The target was a pyridoxamine 5'-phosphate oxidase N-terminal domain-containing protein from Acidobacteriota.

Target sequence, possibly a single domain of the protein: MSKSLGDHLNDDLCRRLSGENLQPSADKVVLLATVDDRGRPHPAMLSYFEVVARDCCNIRMATYKSSRTTENIRRNGKATISVIDERVAYYIKGSVRELKREMRCAPQNSKLNLRVEAVLADAANEEFEPGAYVSSGVTYHSPIRNEQLMKAREIINELLLDEDHGA

Starting minibinder sequence: MKLEDFNYKAQELEKGQFRVLFLDKEGFIEAFVLLDKDGKPISVGRLSEEISKEEAERIAREAWEKR

Predicted complex (target, then binder):
């Protein structure tokens, strides 16, 4: 059962997507849905170091520049981010713009900005299913995680620090 | 390395949010503090273990007060 939380991130989402605490989130993923040229949802997984809230209205993302996900964004600019973890499920809807085709620290990635338009919190209906909650999110294993975490700091740096011209 | 050895950059953000970035001499973010519209910390990110959370929050609050 979804409840609207308005048109900007709450504090919990700002913390979850802040780029802090990378080690506890190292194996977790955020889901990203875009719309393909036939109107169908196209899902992808992003690591928490590839999705960083600049503020409560703007989320910066690093996506593969030649991916179907990025092509869909260039075509129609619509996306939903799902943040699902223990006891939470958030759906963040917005319009996405490409800020850079190639990130300096990761030339395979494009830098994108999602402008938050709607935030939903999905929870069990307490009347019909009291005490129900999300028990876990999706986790991702990589044997090169340490190398990815070293690169993660550079990615977060470029997502947050560069000039803001996506308004 | 001490927190006073970093350069910092303050950013006024939407909805009254305020962020202080702590930069090393090469311009990389080593820490950041996000504050709400009332100057309360929402998050403190440390990309390096060399920076005290409490010191980062103190400096960010001071920057917010001088905004």
């Amino acid at each position: 059962m979804s409840k609207s939380l308005g048109d900007h991130l709450n504090d919990d989402l700002c913390r979850r997507l802040s780029g802090e605490n990378l080690q506890p989130s190292a194996d977790k993923v955020v889901l990203l849905a875009t719309v393909d040229d036939r109107g169908r949802p196209h899902p992808a997984m992003l690591s928490y170091f590839e999705v960083v809230a600049r503020d409560c209205c703007n989320i910066r993302m690093a996506t593969y520049k030649s991916s179907r996900t990025t092509e869909n964004i260039r075509r129609n600019g619509k996306a939903t981010i799902s943040v699902i973890d223990e006891r939470v499920a958030y759906y963040i809807k917005g319009s996405v713009r490409e800020l850079k085709r190639e990130m300096r620290c990761a030339p395979q990635n494009s830098k994108l900005n999602l402008r938050v338009e709607a935030v939903l919190a999905d929870a069990a209906n307490e009347e019909f299913e009291p005490g129900a909650y999300v028990s876990s999110g999706v986790t991702y294993h990589s044997p090169i995680r340490n190398e990815q975490l070293m690169k993660a700091r550079e990615i977060i740096n470029e997502l947050l620090l560069d000039e803001d011209h996506g308004a | 390395m001490k927190l006073e050895d970093f350069n910092y950059k303050a950013q006024e953000l939407e909805k009254g949010q305020f962020r202080v970035l702590f930069l090393d001499k090469e311009g990389f973010i080593e820490a950041f503090v996000l504050l709400d519209k009332d100057g309360k910390p929402i998050s403190v990110g440390r990309l390096s273990e060399e920076i005290s959370k409490e010191e980062a929050e103190r400096i960010a609050r001071e920057a917010w007060e001088k905004r």

All structures and binding effects described here were predicted by computation, and none was measured in a laboratory.

The first design placed valine at the binder's loop residue Ile29 and was predicted to associate about as readily as the starting sequence, which remained the running best. Isoleucine had rested against target Asn157 and Leu161. The shorter valine lost Leu161 but added a backbone hydrogen bond to Asn157, and gains and losses across the interface apparently balanced.

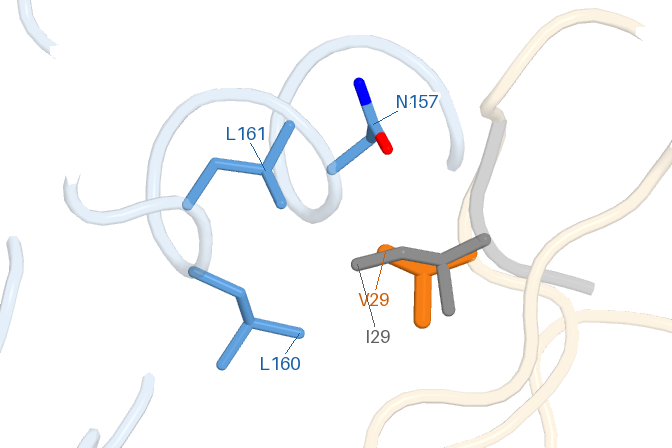
Valine (orange) in place of binder Ile29 (gray), with target Asn157, Leu160 and Leu161 (blue). Each close-up shows one of several predicted models, with close polar atoms joined by dashes; the text counts only contacts that most of the models share.

Tyrosine in place of binder Ile29 read as a probable loss in predicted affinity. The ring kept isoleucine's partners and also reached target Leu160, while binder Arg19 lost its hydrogen bond to the backbone of target Arg54. A compact, branched side chain may fit this loop better than an aromatic one.

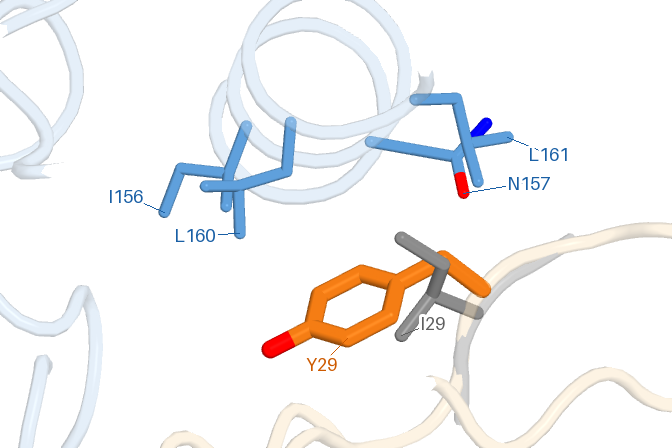
Tyrosine in place of binder Ile29, with target Ile156, Asn157, Leu160 and Leu161.

The design with leucine in place of Ile42, on the binder's fourth strand, was predicted to bind worse. Both residues lay against target Asp11, so the contacts did not explain the difference, although isoleucine's greater preference for strands may have mattered.

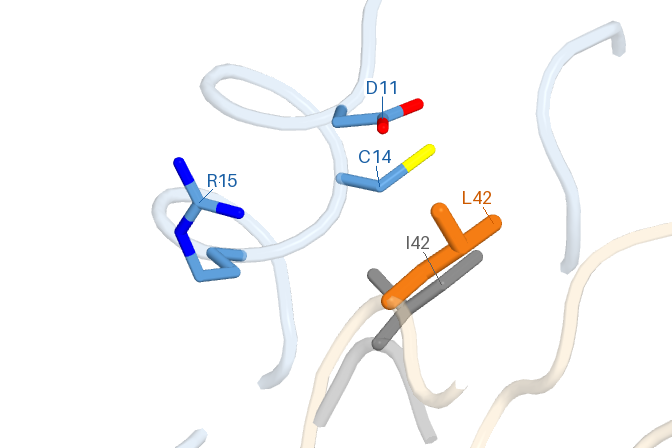
Leucine in place of binder Ile42, with target Asp11, Cys14 and Arg15.

Lysine in place of Phe28, in a binder loop, was beneficial for modelled binding and was carried forward. Phenylalanine had leaned on target Asn157, which lysine only grazed. Meanwhile, binder Arg19 exchanged its hydrogen bond to the target Arg54 backbone for a salt bridge with target Asp162. The benefit may have come from that rearrangement, or from a polar residue suiting the edge of the interface.

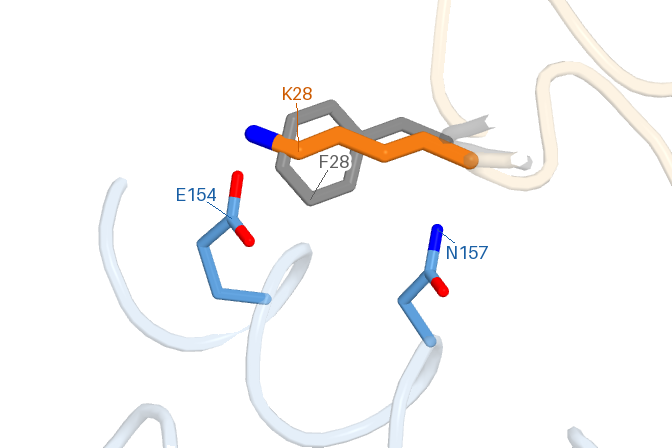
Lysine in place of binder Phe28, with target Glu154 and Asn157.

With leucine in place of Arg19, on its second strand, the binder was predicted to associate far less readily than the running best. Despite the nearby positive charge of target Arg54, arginine had paired with target Asp162 and hydrogen-bonded to the backbone of target Leu160. A leucine side chain can do neither, and the variant could not be placed reliably on the target.

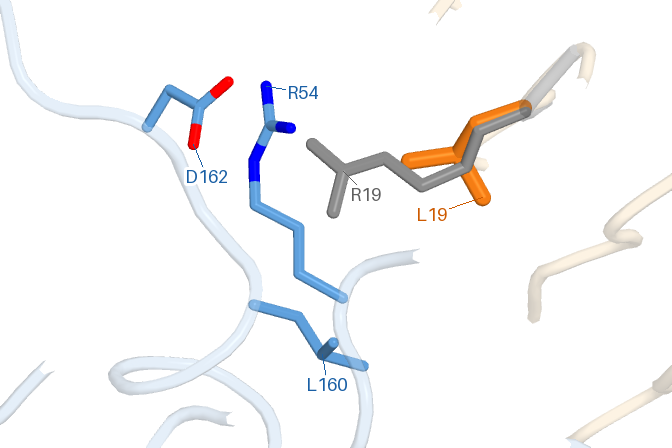
Leucine in place of binder Arg19, overlaid on the earlier design's pose, with target Arg54, Leu160 and Asp162.

Glutamate in place of Gln11, on the binder's first strand, probably made no real difference to predicted affinity and was not retained. A hydrogen bond to target Asp162 gave way to a salt bridge with target Arg54, which suggested that either polar pairing could serve.

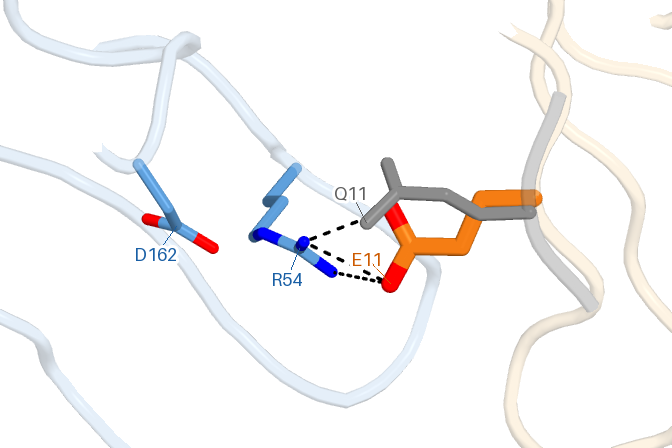
Glutamate in place of binder Gln11, with target Arg54 and Asp162.

Valine in place of binder Ile29, now alongside Lys28, gave a design expected to bind about as well, leaving the running best unchanged. Valine kept target Asn157 and Leu161, lost Leu160 and gained a backbone hydrogen bond to Asn157. As before, the backbone hydrogen bond from binder Val44 to target Glu20 disappeared, perhaps offsetting that gain.

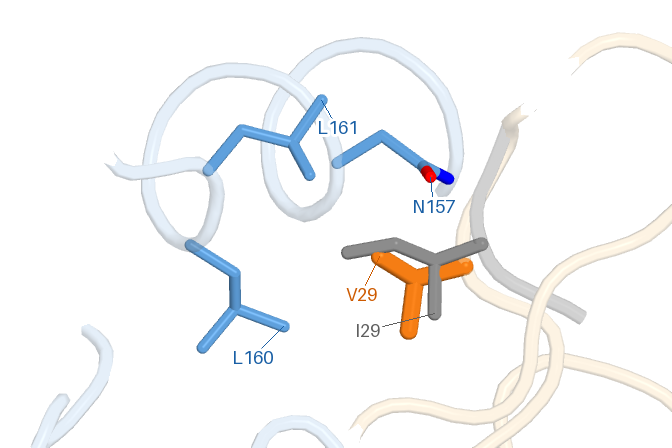
Valine in place of binder Ile29, with target Asn157, Leu160 and Leu161.

Glutamine in place of the binder's loop residue Ser48 was harmful to computed binding. Serine had no lasting contact with the target, and glutamine merely brushed target Arg153, so the interface offered no clear explanation.

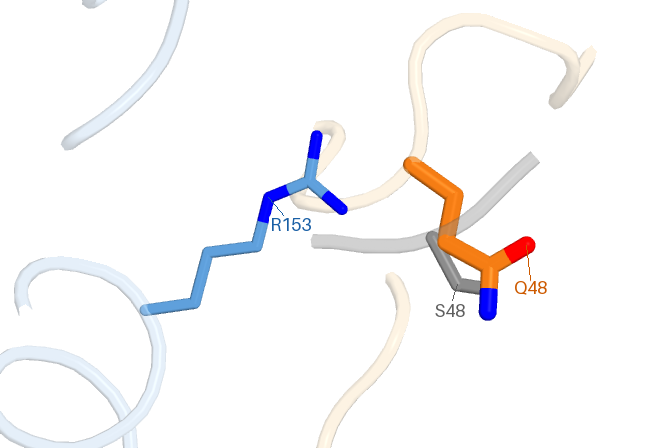
Glutamine in place of binder Ser48, with target Arg153.

Aspartate in place of Gly45, on the binder's fourth strand, gave a variant predicted to associate much less readily than the running best. Glycine had scarcely met target Glu20, whereas aspartate pressed against it and hydrogen-bonded to its backbone. Bringing like charges together plausibly cost more than the bond returned. Binder Arg19 also shifted from target Leu160 and Asp162 to the backbone of target Ala53 and Arg54.

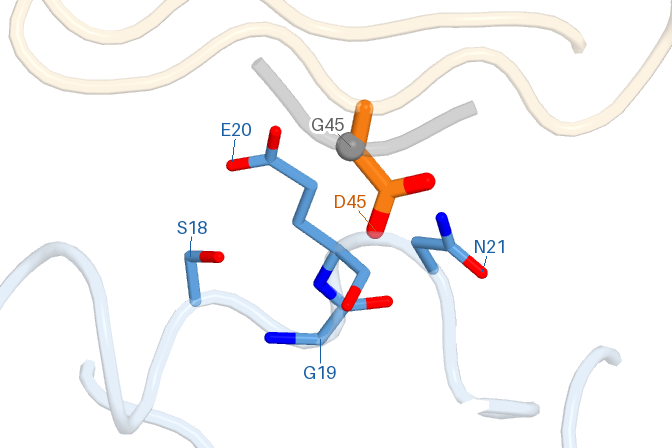
Aspartate in place of binder Gly45, with target Ser18, Gly19, Glu20 and Asn21.

Tyrosine in place of binder Ser48 amounted to a likely loss in modelled affinity. Unlike serine, it lay against target Arg153, but the neighbouring binder Leu47 lost contact with target Ile156. Farther away, binder Glu14 gained a hydrogen bond to target Asn58 while approaching the like charge of target Asp55. Together with the glutamine result, this suggested that the position favored a small residue.

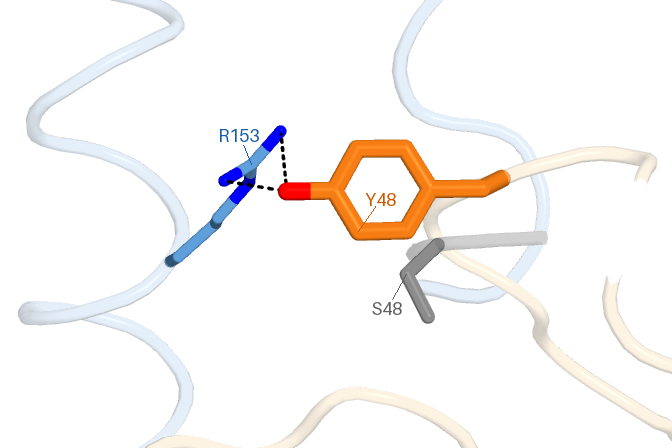
Tyrosine in place of binder Ser48, with the old binder overlaid on the new pose and target Arg153 shown.

The design with alanine in place of the binder's loop residue Lys15 was predicted to bind worse. Lysine had formed a salt bridge with target Asp7 and run along His8, Cys56 and Cys57, whereas alanine only just reached Cys56. The bridge from binder Arg19 to target Asp162 was also lost. Both the length and the charge of lysine probably mattered.

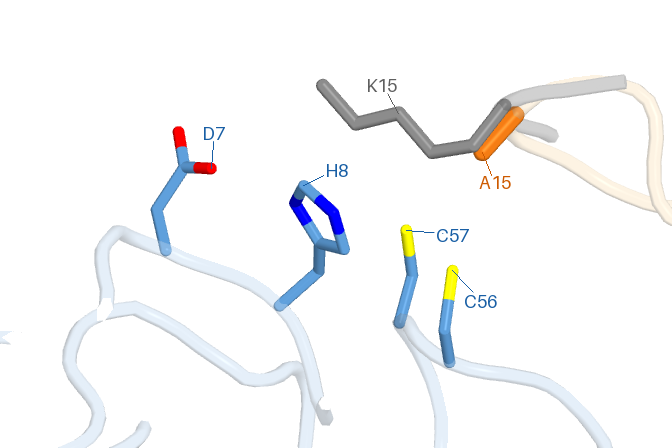
Alanine in place of binder Lys15, with target Asp7, His8, Cys56 and Cys57.

Isoleucine in place of binder Gly45 benefited predicted binding and joined Lys28 in the running best. Where glycine had offered almost no contact, isoleucine settled against target Gly19 and Ile156. It plausibly filled vacant space without the charge that aspartate had introduced, and the gain came despite binder Asp36 approaching the similarly charged target Asp11.

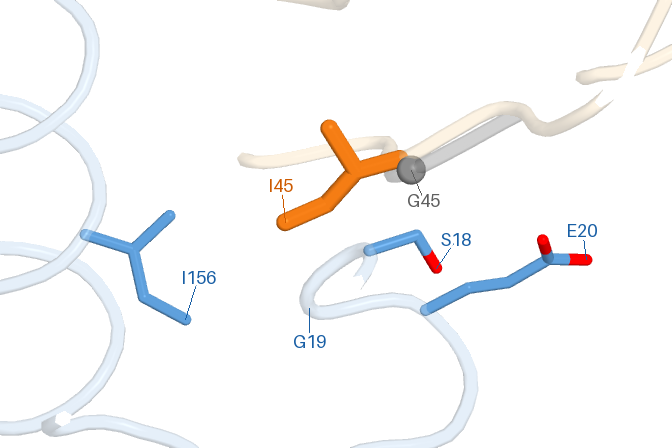
Isoleucine in place of binder Gly45, with target Ser18, Gly19, Glu20 and Ile156.

With methionine in place of Phe32, on its third strand, the binder was predicted to associate more readily and became the running best. Both side chains contacted target Leu160, while binder Gln11 moved its hydrogen bond from target Arg54 to Asp162. Flexible methionine may have fitted the surface more comfortably than a rigid ring, though the contacts did not establish this.

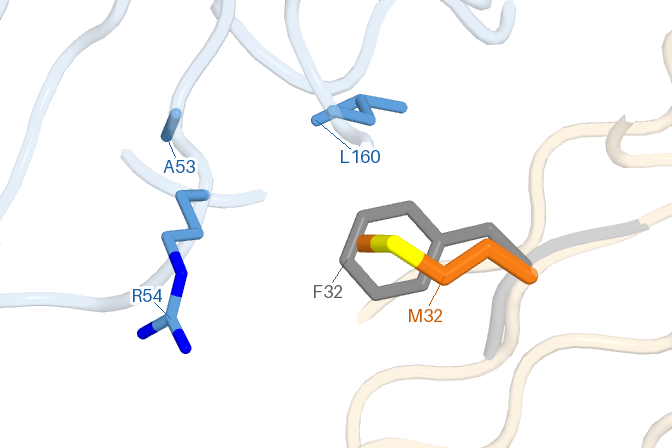
Methionine in place of binder Phe32, with target Ala53, Arg54 and Leu160.

Isoleucine in place of Glu14, on the binder's first strand, read as a large loss in predicted affinity. Contact with target Cys57 survived, but the salt bridge with target Arg115 did not. Binder Leu34 and Ser43 also parted from target Cys14 and Arg15, respectively. New packing of binder Ile45 against target Ser18 and Leu160 apparently could not compensate.

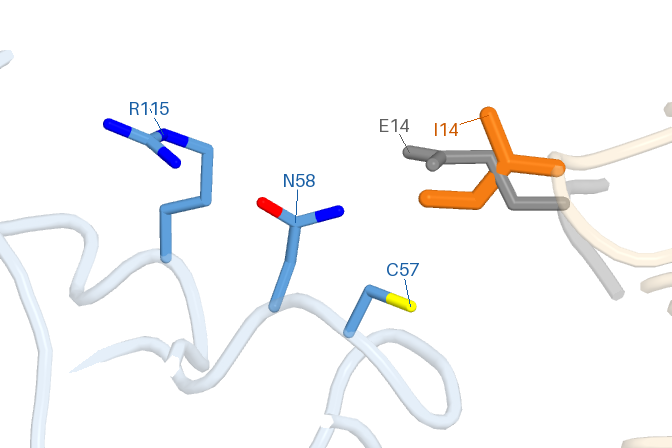
Isoleucine in place of binder Glu14, with target Cys57, Asn58 and Arg115.

The design with tyrosine in place of binder Gln11 was computed to bind far worse. The hydrogen bond to target Asp162 was replaced by glancing contact with target Arg54 and Leu161. Binder Lys15 lost its bridge to target Asp7, and binder Arg19 moved its hydrogen bonding along the target backbone from Leu160 to Ala53 and Arg54. The bulky ring may have unsettled this wider polar network.

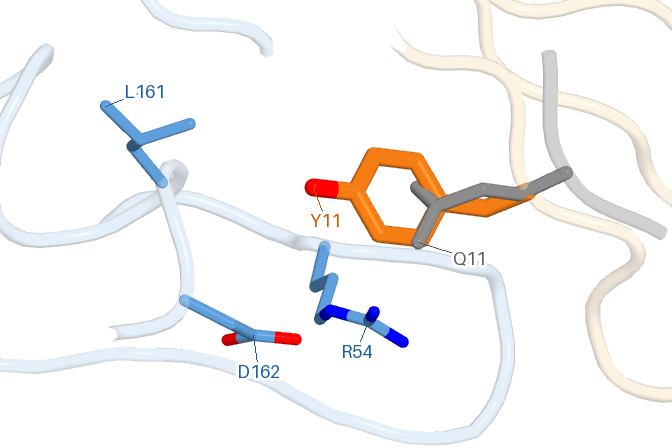
Tyrosine in place of binder Gln11, with target Arg54, Leu161 and Asp162.

Arginine in place of binder Lys28 was inconsequential for predicted binding, and lysine was kept. Each only skimmed target Asn157, consistent with a peripheral position that accepted either long, positively charged side chain.

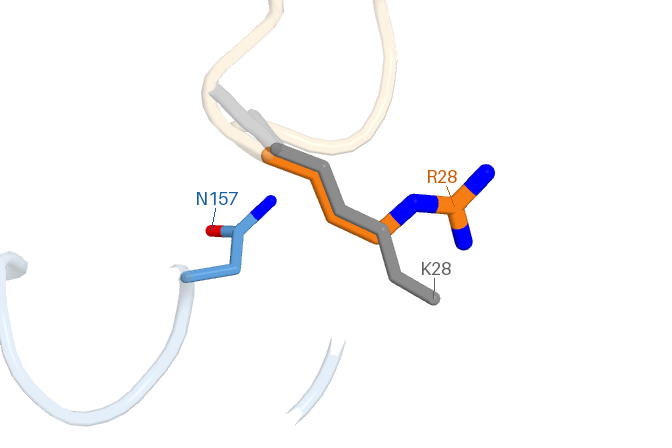
Arginine in place of binder Lys28, with target Asn157.

Leucine in place of binder Arg19, now with Met32 and Ile45 present, gave a variant predicted to associate far less readily than the running best. Arginine had lain against target Arg54 while bonding to target Asp162 and the Leu160 backbone. Again no dependable bound arrangement emerged, suggesting that these polar interactions helped to position the binder.

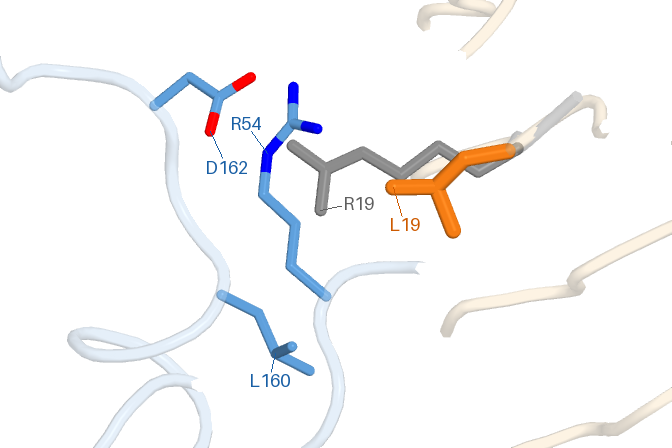
Leucine in place of binder Arg19, overlaid on the earlier design's pose, with target Arg54, Leu160 and Asp162.

The best design overall carried lysine in place of Phe28, methionine in place of Phe32 and isoleucine in place of Gly45. It was predicted to bind far better than the starting sequence, and its interface was modelled with confidence.

Final minibinder sequence: MKLEDFNYKAQELEKGQFRVLFLDKEGKIEAMVLLDKDGKPISVIRLSEEISKEEAERIAREAWEKR

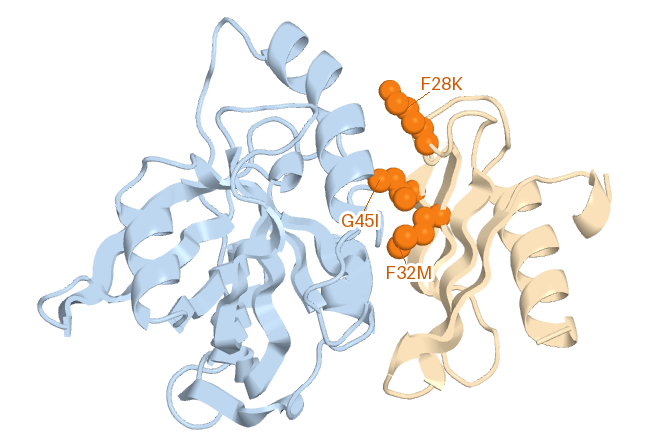
The whole final complex, with the target in pale blue, the binder in pale orange and the side chains that differ from the start as orange spheres.

Taken together, the predictions favored a binder anchored by complementary charges: Arg19 against target Asp162 and the Leu160 backbone, Glu14 against target Arg115, and Lys15 against target Asp7. Binder position 11 was best served by glutamine or glutamate, each able to find a polar partner. For the target's nonpolar surface around Ile156, Leu160 and Leu161, the predictions preferred isoleucine at binder position 45, methionine at 32 and isoleucine or valine at 29. Elsewhere on the binder they favored isoleucine over leucine at 42, lysine or arginine at 28, and the small serine at 48. They argued against nonpolar replacements for the charged anchors, an acidic residue beside target Glu20, and aromatic rings at binder positions 11, 28, 29, 32 and 48, even where a ring touched more of the target.